# Editing a minibinder against an HxlR-type helix-turn-helix protein

Our target is an HTH hxlR-type domain-containing protein from Actinomycetes, possibly a single domain of it: MIENPVPDWVFRVDCPSRPILDQIADKWSVMAMAVLEEPHRFNEIKRRLEGVTQRVLTQTLRRLERNGMVERKVLPTSPVGVQYSLTPLGRSLQEPFGHLYNWTVEHADEIQQRQQDYDARTTSPDGSTQAQAQALSPAPAPAAGQ

Our starting design is a three-helix minibinder of 75 residues: SARIRRLRRYIRRRLRRLVREALRGNWTLDEFDRAKRRIIREALRLARDQDERFAVYFAGILARNRFLRARRRRR

Predicted complex (target, then binder):
């Protein structure tokens, strides 16, 4: 019997279970949780997230609720309102996300320059081959812009 | 890009002052959150797009955590 020489995740396209990181660290989850530092109704969240559709935000909030990051509260109003807020577990993610965001802002100009340099090497009209010899240095971890 | 860094610098300066005032005054979290919300609302009026709004949101989040950590160290 041969031990698995390659990680399980390489061999399967069907998803037996999604890593927790995939379920909570996507773009809309990060942004929705930032907005939810204060409680908000669905439309208030949607208005603050440019480009999100109602379907995607609904799915995002359901996933965050299922994972214990967000709670949904039915308000005793007429008509009945629904308010979302962060749980203590959800709040504990705000600092890691905030530090990652700050890192991206602080390095945005450098990352954009490296993107331009890469694009010029790999799509140069004159067919230059210097791109193979001058590959960009590995980005700091995490590797922004990959 | 230069604009988002300028906005971030502005709001971070305001929030650092708030944290110092709140620690000196022994404020409750509720008192801190009320003052923070006012600063965040003012800063959001300056934001022109989603990237700038999120610079403001995250500045507030991190300032709140700074206040909470500093309070715990004083106990």
């Amino acid at each position: 019997m041969i031990e698995n020489p390659v990680p399980d995740w390489v061999f399967r396209v069907d998803c037996p279970s999604r890593p927790i990181l995939d379920q909570i660290a996507d773009k809309w989850s990060v942004m929705a949780m930032a907005v939810l530092e204060e409680p908000h109704r669905f439309n208030e969240i949607k208005r603050r997230l440019e480009g999100v559709t109602q379907r995607v935000l609904t799915q995002t909030l359901r996933r965050l609720e299922r994972n214990g990051m967000v709670e949904r509260k039915v308000l005793p109003t007429s008509p009945v309102g629904v308010q979302y807020s962060l749980t203590p577990l959800g709040r504990s993610l705000q600092e890691p996300f905030g530090h990652l965001y700050n890192w991206t802002v602080e390095h945005a100009d450098e990352i954009q320059q490296r993107q331009q340099d890469y694009d010029a090497r790999t799509t140069s009209p004159d067919g230059s081959t210097q791109a193979q010899a001058q590959a960009l240095s590995p980005a700091p971890a995490p590797a922004a812009g990959q | 890009s230069a604009r988002i860094r300028r906005l971030r610098r502005y709001i971070r300066r305001r929030l650092r002052r708030l944290v110092r005032e709140a620690l000196r005054g022994n404020w409750t979290l509720d008192e801190f959150d009320r003052a923070k919300r006012r600063i965040i609302r003012e800063a959001l009026r300056l934001a022109r797009d989603q990237d700038e709004r999120f610079a403001v949101y995250f500045a507030g989040i991190l300032a709140r955590n700074r206040f909470l950590r500093a309070r715990r160290r004083r106990r």

The site is mostly helical. Binder helix 3 lays F54, F58, I61 and L62 across a largely nonpolar patch that includes the target's M31, A34, V35, F97, G98 and Y101. Around it lies an acidic rim: binder helix 1 meets target E106 and D109, helix 2 meets E37 and E38, and helix 3 reaches E50 and E95.

Every structure and outcome here is computed, with effects on binding read from how the predicted complexes score rather than from measurement. Each step edits the best design so far, which we call the template. Edits always refer to binder residues.

## R5V, F54A and R64V

We begin with R5V, F54A and R64V, and predicted affinity falls sharply. The complex can no longer be modelled reliably. In the template, R5 forms a salt bridge with target D109, F54 covers target M31, A34, V35, L49 and Y101, and R64 sits near the like-charged target R91. Removing the phenyl ring plausibly leaves a cavity, though we cannot single out one edit.

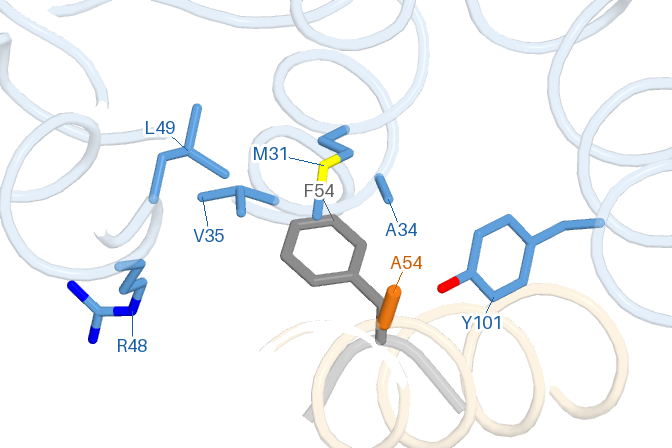
F54A beside target M31, A34, V35, L49 and Y101, with the old side chain gray, the new one orange and target residues blue. Each close-up shows one of several predicted models, with close polar atoms joined by dashes; some don't hold up in repeat predictions, and the text doesn't count them.

## F58Y

F58Y, in helix 3, brings a predicted loss. Tyrosine lies against the same target residues as phenylalanine: A34, F97, G98 and Y101. The contacts therefore offer no explanation, but a hydroxyl may be costly to bury in such nonpolar surroundings.

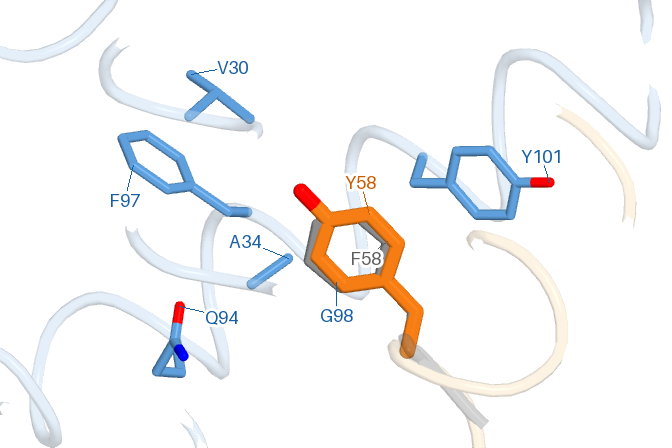
F58Y with target V30, A34, F97, G98 and Y101.

## F54I

With F54I, predicted affinity is about level, and the template stays. Isoleucine keeps target M31, A34 and Y101 but no longer reaches V35 or L49, and binder A55 loses its backbone hydrogen bond to Y101. Neighbors seem to compensate: binder Y57 now meets target A34 and hydrogen-bonds to target R48, while binder F58 reaches target V30.

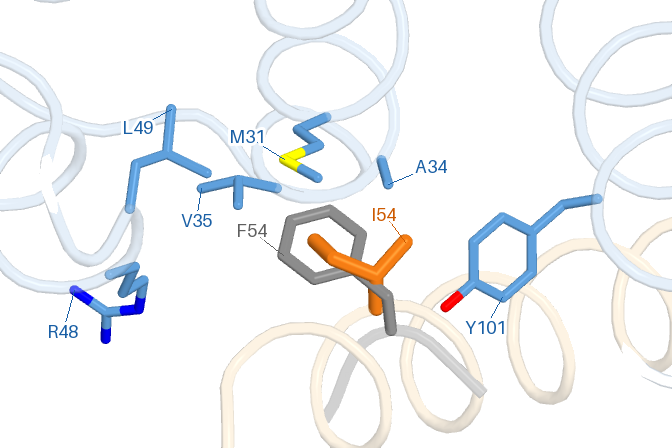
F54I with target M31, A34, V35, L49 and Y101.

## I11A, Y57D and I61V

Next come I11A, Y57D and I61V, which give a large predicted loss and no dependable binding geometry. Beforehand, I11 in helix 1 has no lasting target contact, Y57 grazes target V35, E37 and R48, and I61 rests on target A34, E37 and Q94. All three side chains shrink, and the aspartate adds negative charge near target E37. Lost packing or repulsion could be responsible.

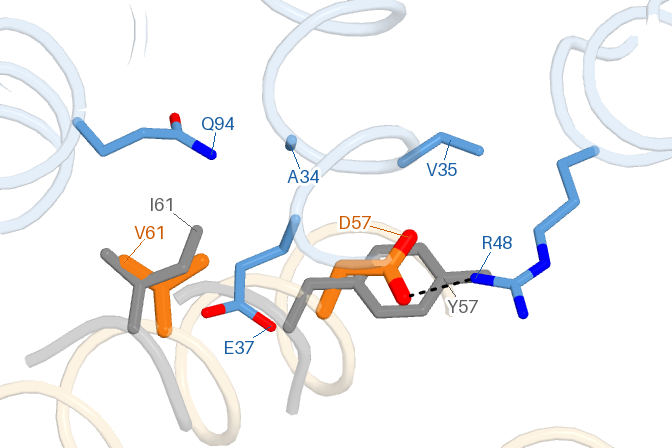
I61V and Y57D with target A34, V35, E37, R48 and Q94.

## R8N

When we make R8N in helix 1, predicted affinity rises. Asparagine keeps the hydrogen bond to target N102 and the contact with V105, while giving up arginine's packing and salt bridge with E106. Other binder residues move in: R9 pairs with target E106, R5 leans against it, and the backbone of S1 hydrogen-bonds to target D109. The shorter side chain may let the helix settle more comfortably. This design becomes the template.

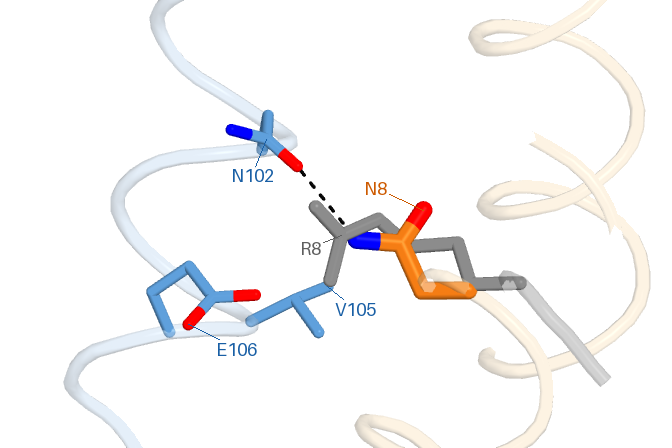
R8N with target N102, V105 and E106.

## Q50R

Q50R, at the start of helix 3, leaves predicted affinity essentially unchanged and is not kept. Both side chains touch target M31 and E50 and hydrogen-bond to the E50 backbone. Arginine trades packing on target L49 for a hydrogen bond to its backbone, but approaches the positive target K27, and binder S1 loses its bond to target D109. These effects may cancel.

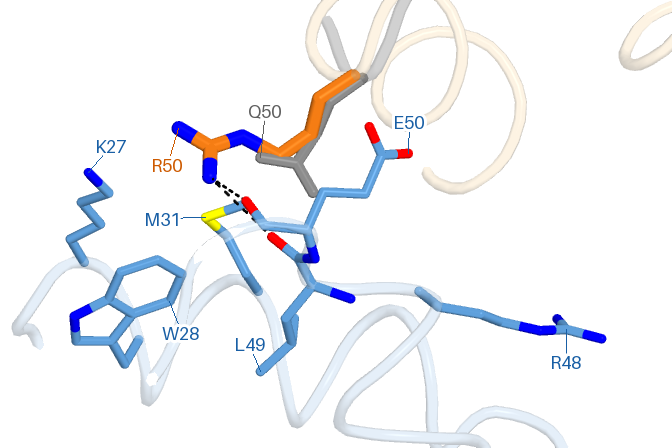
Q50R with target K27, M31, L49 and E50.

## R12N, Y57V and L68E

The combination of R12N, Y57V and L68E is far inferior by the score. Binder position 12 loses its hydrogen bond to target N102, as does binder N8, and binder R5 and R9 let go of target E106. Valine 57 meets target A34 in place of tyrosine's light contact with V35 and R48. Position 68 makes no regular contact either way. A loosened helix 1 and the missing ring are both possible causes.

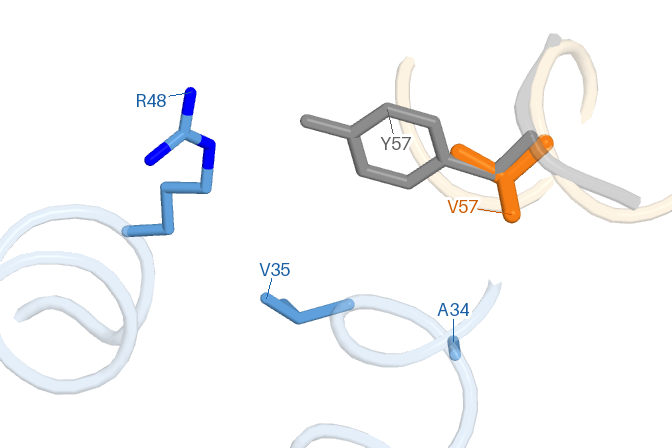
Y57V with target A34, V35 and R48.

## F54Y, A55S and L62Y

For F54Y, A55S and L62Y, predicted affinity is much lower, and the binder has no trustworthy placement. Each edit adds a hydroxyl to helix 3: where F54 fills the patch around target M31 and V35, where A55 brushes target Y101, and where L62 lies over target E95, G98 and H99. Buried polarity or crowding could explain this, without telling us which edit matters.

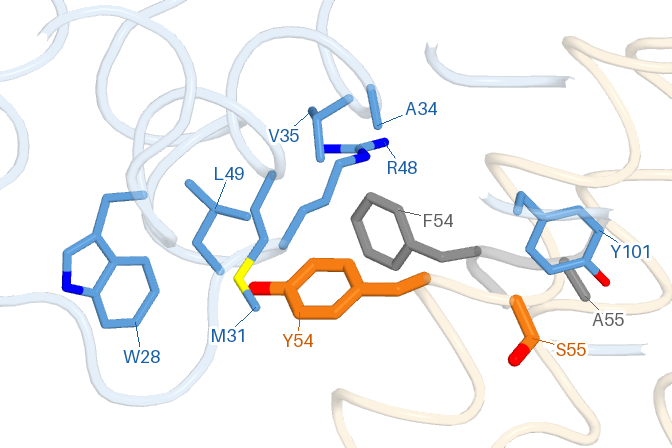
F54Y and A55S with target M31, A34, V35, L49 and Y101.

## R48E, N65A and L68E

R48E, N65A and L68E together give a predicted gain. Asparagine 65 only skims target E95, whereas alanine packs against it, and alanine also suits a helix better. Neither glutamate, at 48 in a binder loop or 68 in helix 3, steadily contacts the target, though both temper the binder's strong positive charge. Binder R64 no longer sits close to target R91, and binder R5 packs against target D109, while binder R9 loses its bridge to target E106. The credit cannot be divided, and all three edits enter the template.

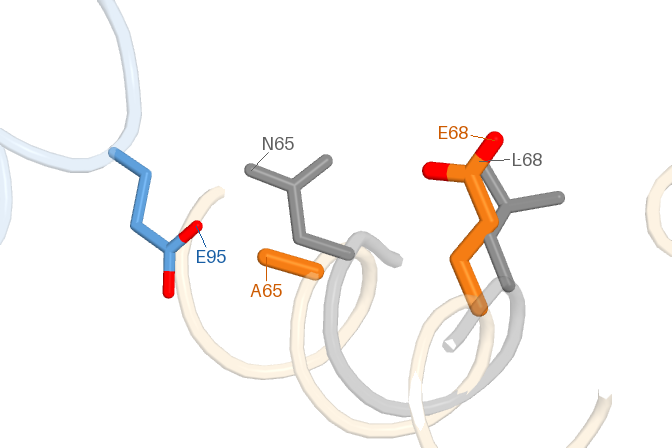
N65A and L68E with target E95.

## I61L

With I61L, predicted affinity drops steeply. Leucine touches target A34, E37 and Q94 just as isoleucine does, and elsewhere only the packing of binder R5 on target D109 goes. The contacts hardly explain so large an effect. Since these side chains are isomers, we can infer that shape matters here, perhaps isoleucine's branch close to the backbone.

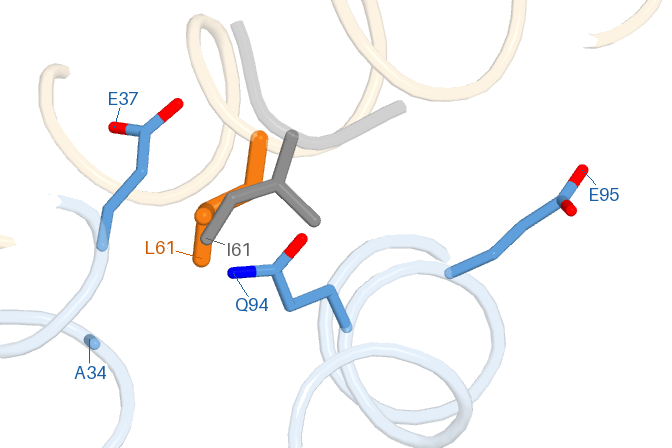
I61L with target A34, E37 and Q94.

## Q50R with E48, A65 and E68 in place

On the current template, Q50R makes no clear difference by the score and is set aside. Arginine retains glutamine's contacts with target M31 and E50 and adds a hydrogen bond to the target L49 backbone. Against that, it nears target K27, and binder R64 returns toward target R91. The extra bond is plausibly offset by repulsion.

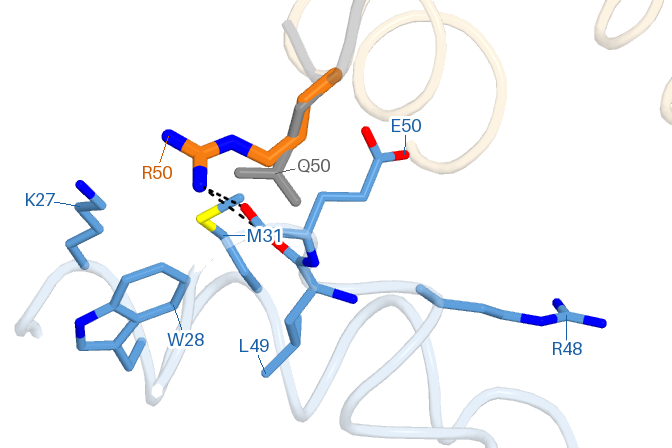
Q50R with target K27, M31, L49 and E50.

## R12N, Q50R and E52Q

Combining R12N, Q50R and E52Q lowers predicted affinity. Arginine 50 makes the contacts we just saw. Position 12 only grazes target N102 before and after, and position 52 has no consistent target contact. Because Q50R alone is neutral, suspicion falls on the other edits, perhaps through helix stability or charge balance, but the contacts cannot say.

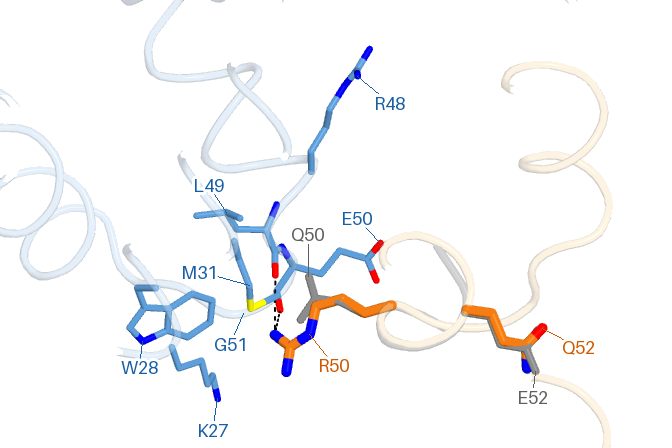
Q50R and E52Q with target K27, M31, L49 and E50.

## Q50E, Y57S and A65R

Q50E, Y57S and A65R produce a large predicted loss. Yet new salt bridges appear, joining binder E50 to target K27, binder R65 to target E95, and binder R9 to target E106. Meanwhile, position 50 loses its packing and backbone hydrogen bond with the target's own E50, and serine 57 gives up tyrosine's light contact with target V35 and R48. Exposed charge pairs, which compete with water, may be poor compensation.

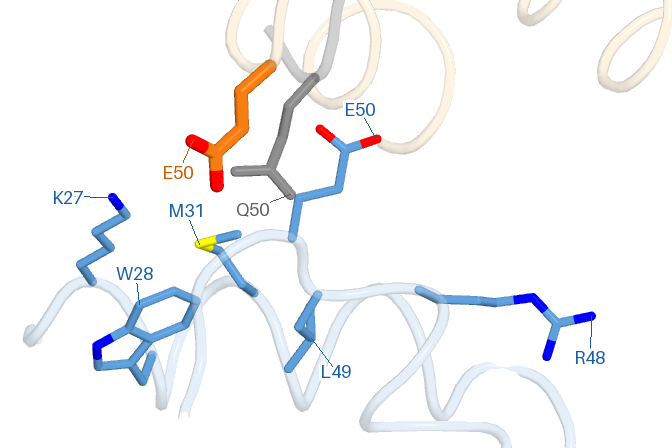
Q50E with target K27, M31, L49 and E50.

## I61M

After I61M, predicted affinity is far lower. Methionine still meets target A34, E37 and Q94. Elsewhere, binder Q50 loses target M31, binder R5 stops packing on target D109, and binder R64 approaches target R91. As with leucine, a side chain lacking isoleucine's compact branching may seat the helix less well.

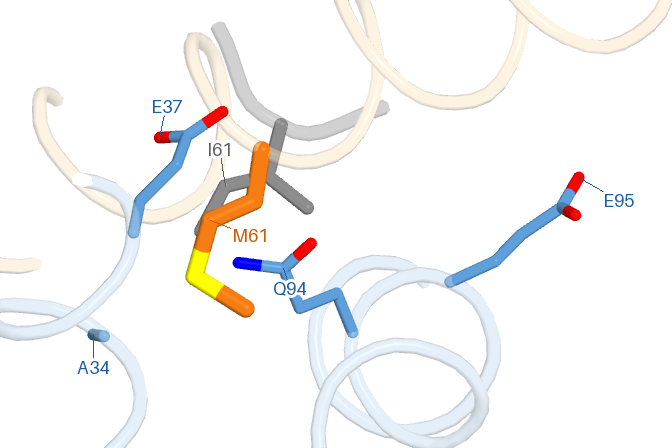
I61M with target A34, E37 and Q94.

## D30E

D30E, in helix 2, leaves predicted affinity about where it was, so the template stands. Neither acid makes a lasting target contact, and the charge is conserved. Binder R5 loses its packing on target D109 here too, so that change alone is unlikely to explain the losses at position 61.

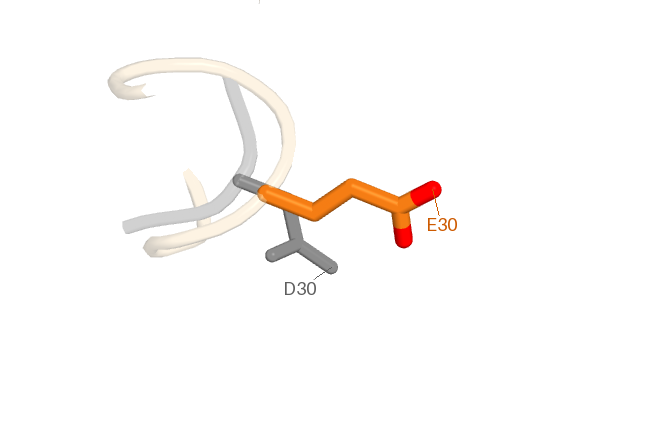
D30E, with no target residue near enough to be drawn.

## R69K

We try R69K, late in helix 3, and predicted affinity holds steady. Lysine preserves the salt bridge with target E95, although binder R5 again stops packing on target D109. Either positive side chain appears to serve at this edge, and the template keeps arginine.

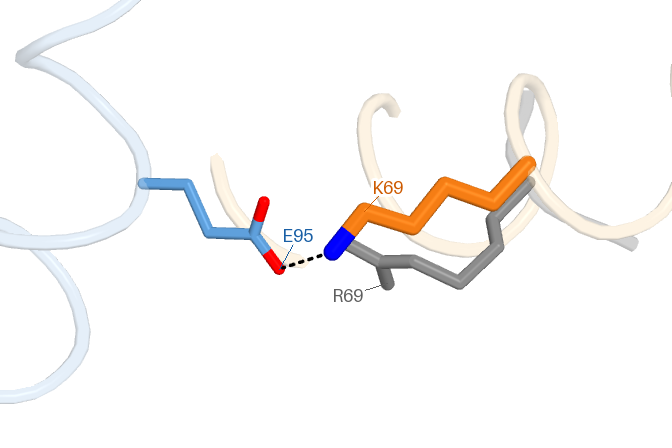
R69K with target E95.

## F58Y with N8, E48, A65 and E68 in place

On this template, F58Y is inferior by the score. Both rings contact target V30, A34, F97, G98 and Y101, and this time tyrosine also hydrogen-bonds to the V30 backbone. Binder R5 loses its packing on target D109. With or without that hydrogen bond, the hydroxyl seems to cost more in lost water or crowding than it returns.

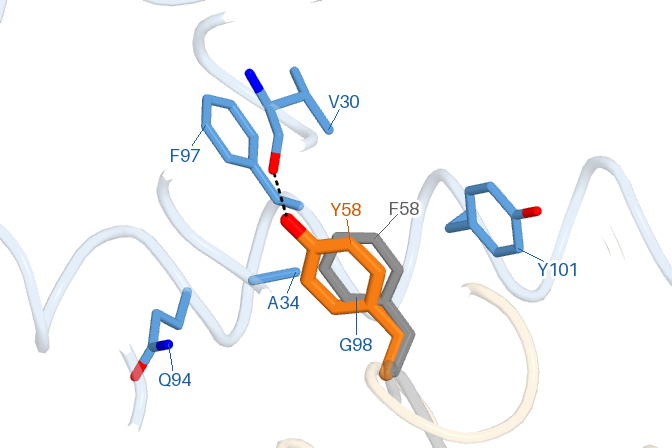
F58Y with target V30, A34, F97, G98 and Y101.

## I4L, R12N and F54I

I4L, R12N and F54I make predicted affinity fall. Leucine 4 keeps target V105, and position 12 still only brushes target N102. Isoleucine 54 again gives up target V35 and L49, with binder Y57 moving onto A34 and V35. Binder R5 loses packing on target V105 and D109, while binder R9 bridges to target E106. F54I alone is neutral on the starting design, so the helix 1 edits may be responsible, though neither is isolated.

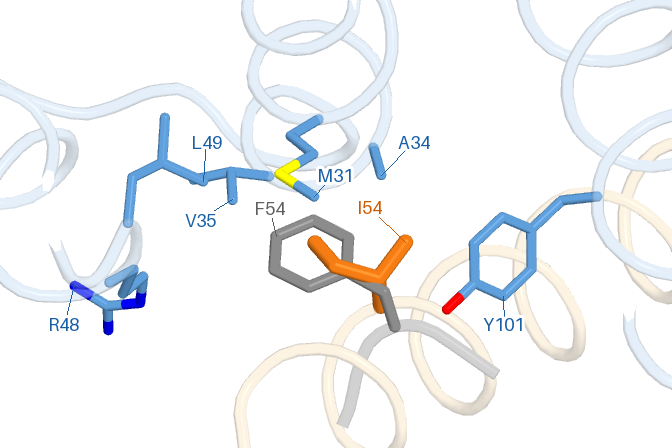
F54I with target M31, A34, V35, L49 and Y101.

## G25R, E52Q and Y57V

With G25R, E52Q and Y57V, we get a heavy predicted loss. Positions 25 and 52 have no stable target contact before or after, although replacing glycine at the end of helix 1 could strain the turn. Valine 57 again swaps target V35 and R48 for A34. Binder R5 also loses target V105, and binder Q50 loses target M31. Either a disturbed fold or the missing tyrosine could contribute.

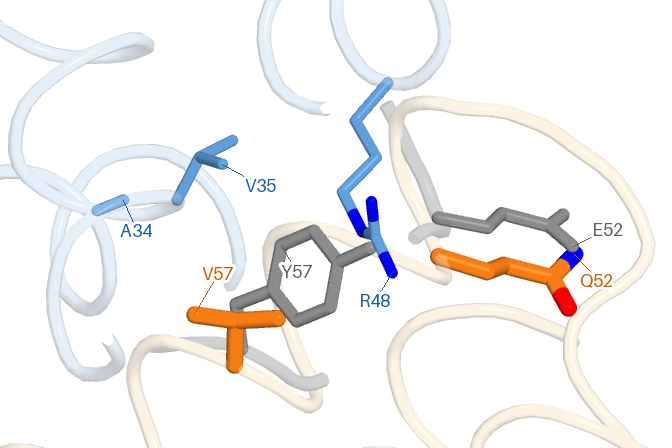
Y57V and E52Q with target A34, V35 and R48.

## The resulting design

The best design overall carries R8N, R48E, N65A and L68E, and its sequence is: SARIRRLNRYIRRRLRRLVREALRGNWTLDEFDRAKRRIIREALRLAEDQDERFAVYFAGILARARFERARRRRR

Its predicted affinity is much higher than that of the starting design, and its interface is modelled with confidence.

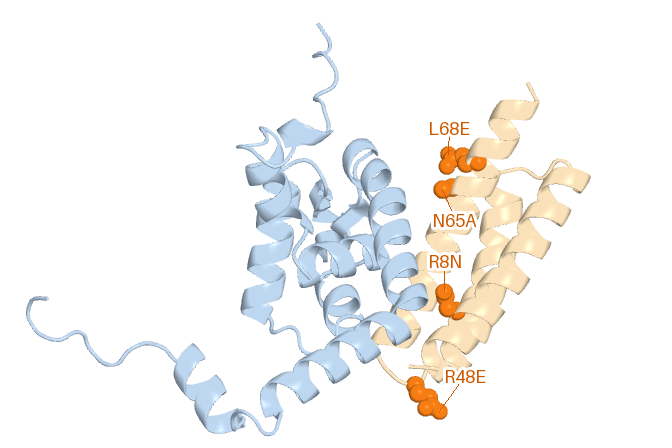
The whole final complex, with the target pale blue, the binder pale orange and side chains that differ from the start as orange spheres.

## What this target wants from a binder

The predictions favor a closely fitted, nonpolar face on helix 3. Position 61 prefers isoleucine against target A34, E37 and Q94, and position 58 prefers phenylalanine beside target V30, F97 and Y101. Position 54 suits a substantial hydrophobic side chain over target M31 and A34, with isoleucine matching phenylalanine when tried alone. Binder L62 extends this face over target G98 and H99, though it is never edited by itself.

At the rim, the predictions favor a short hydrogen-bonding asparagine at binder position 8, facing target N102, and accept arginine or lysine at 69, facing target E95. Position 50 takes glutamine or arginine, both bonding to the target's loop backbone. The best design also keeps binder I4 on target V105 and pairs binder R5, K36 and R37 with target D109, E37 and E38. Alanine 65 and glutamates 48 and 68 are supported only as a group.

The predictions argue against leucine or methionine at 61 and tyrosine at 58, even when the extra hydroxyl finds a partner. They also suggest caution in replacing binder Y57 or R12: every design that does so has lower predicted affinity, although other edits always come along. Added salt bridges are no guarantee of a predicted gain, so preserve the shape of the nonpolar face first, then tune its polar edges.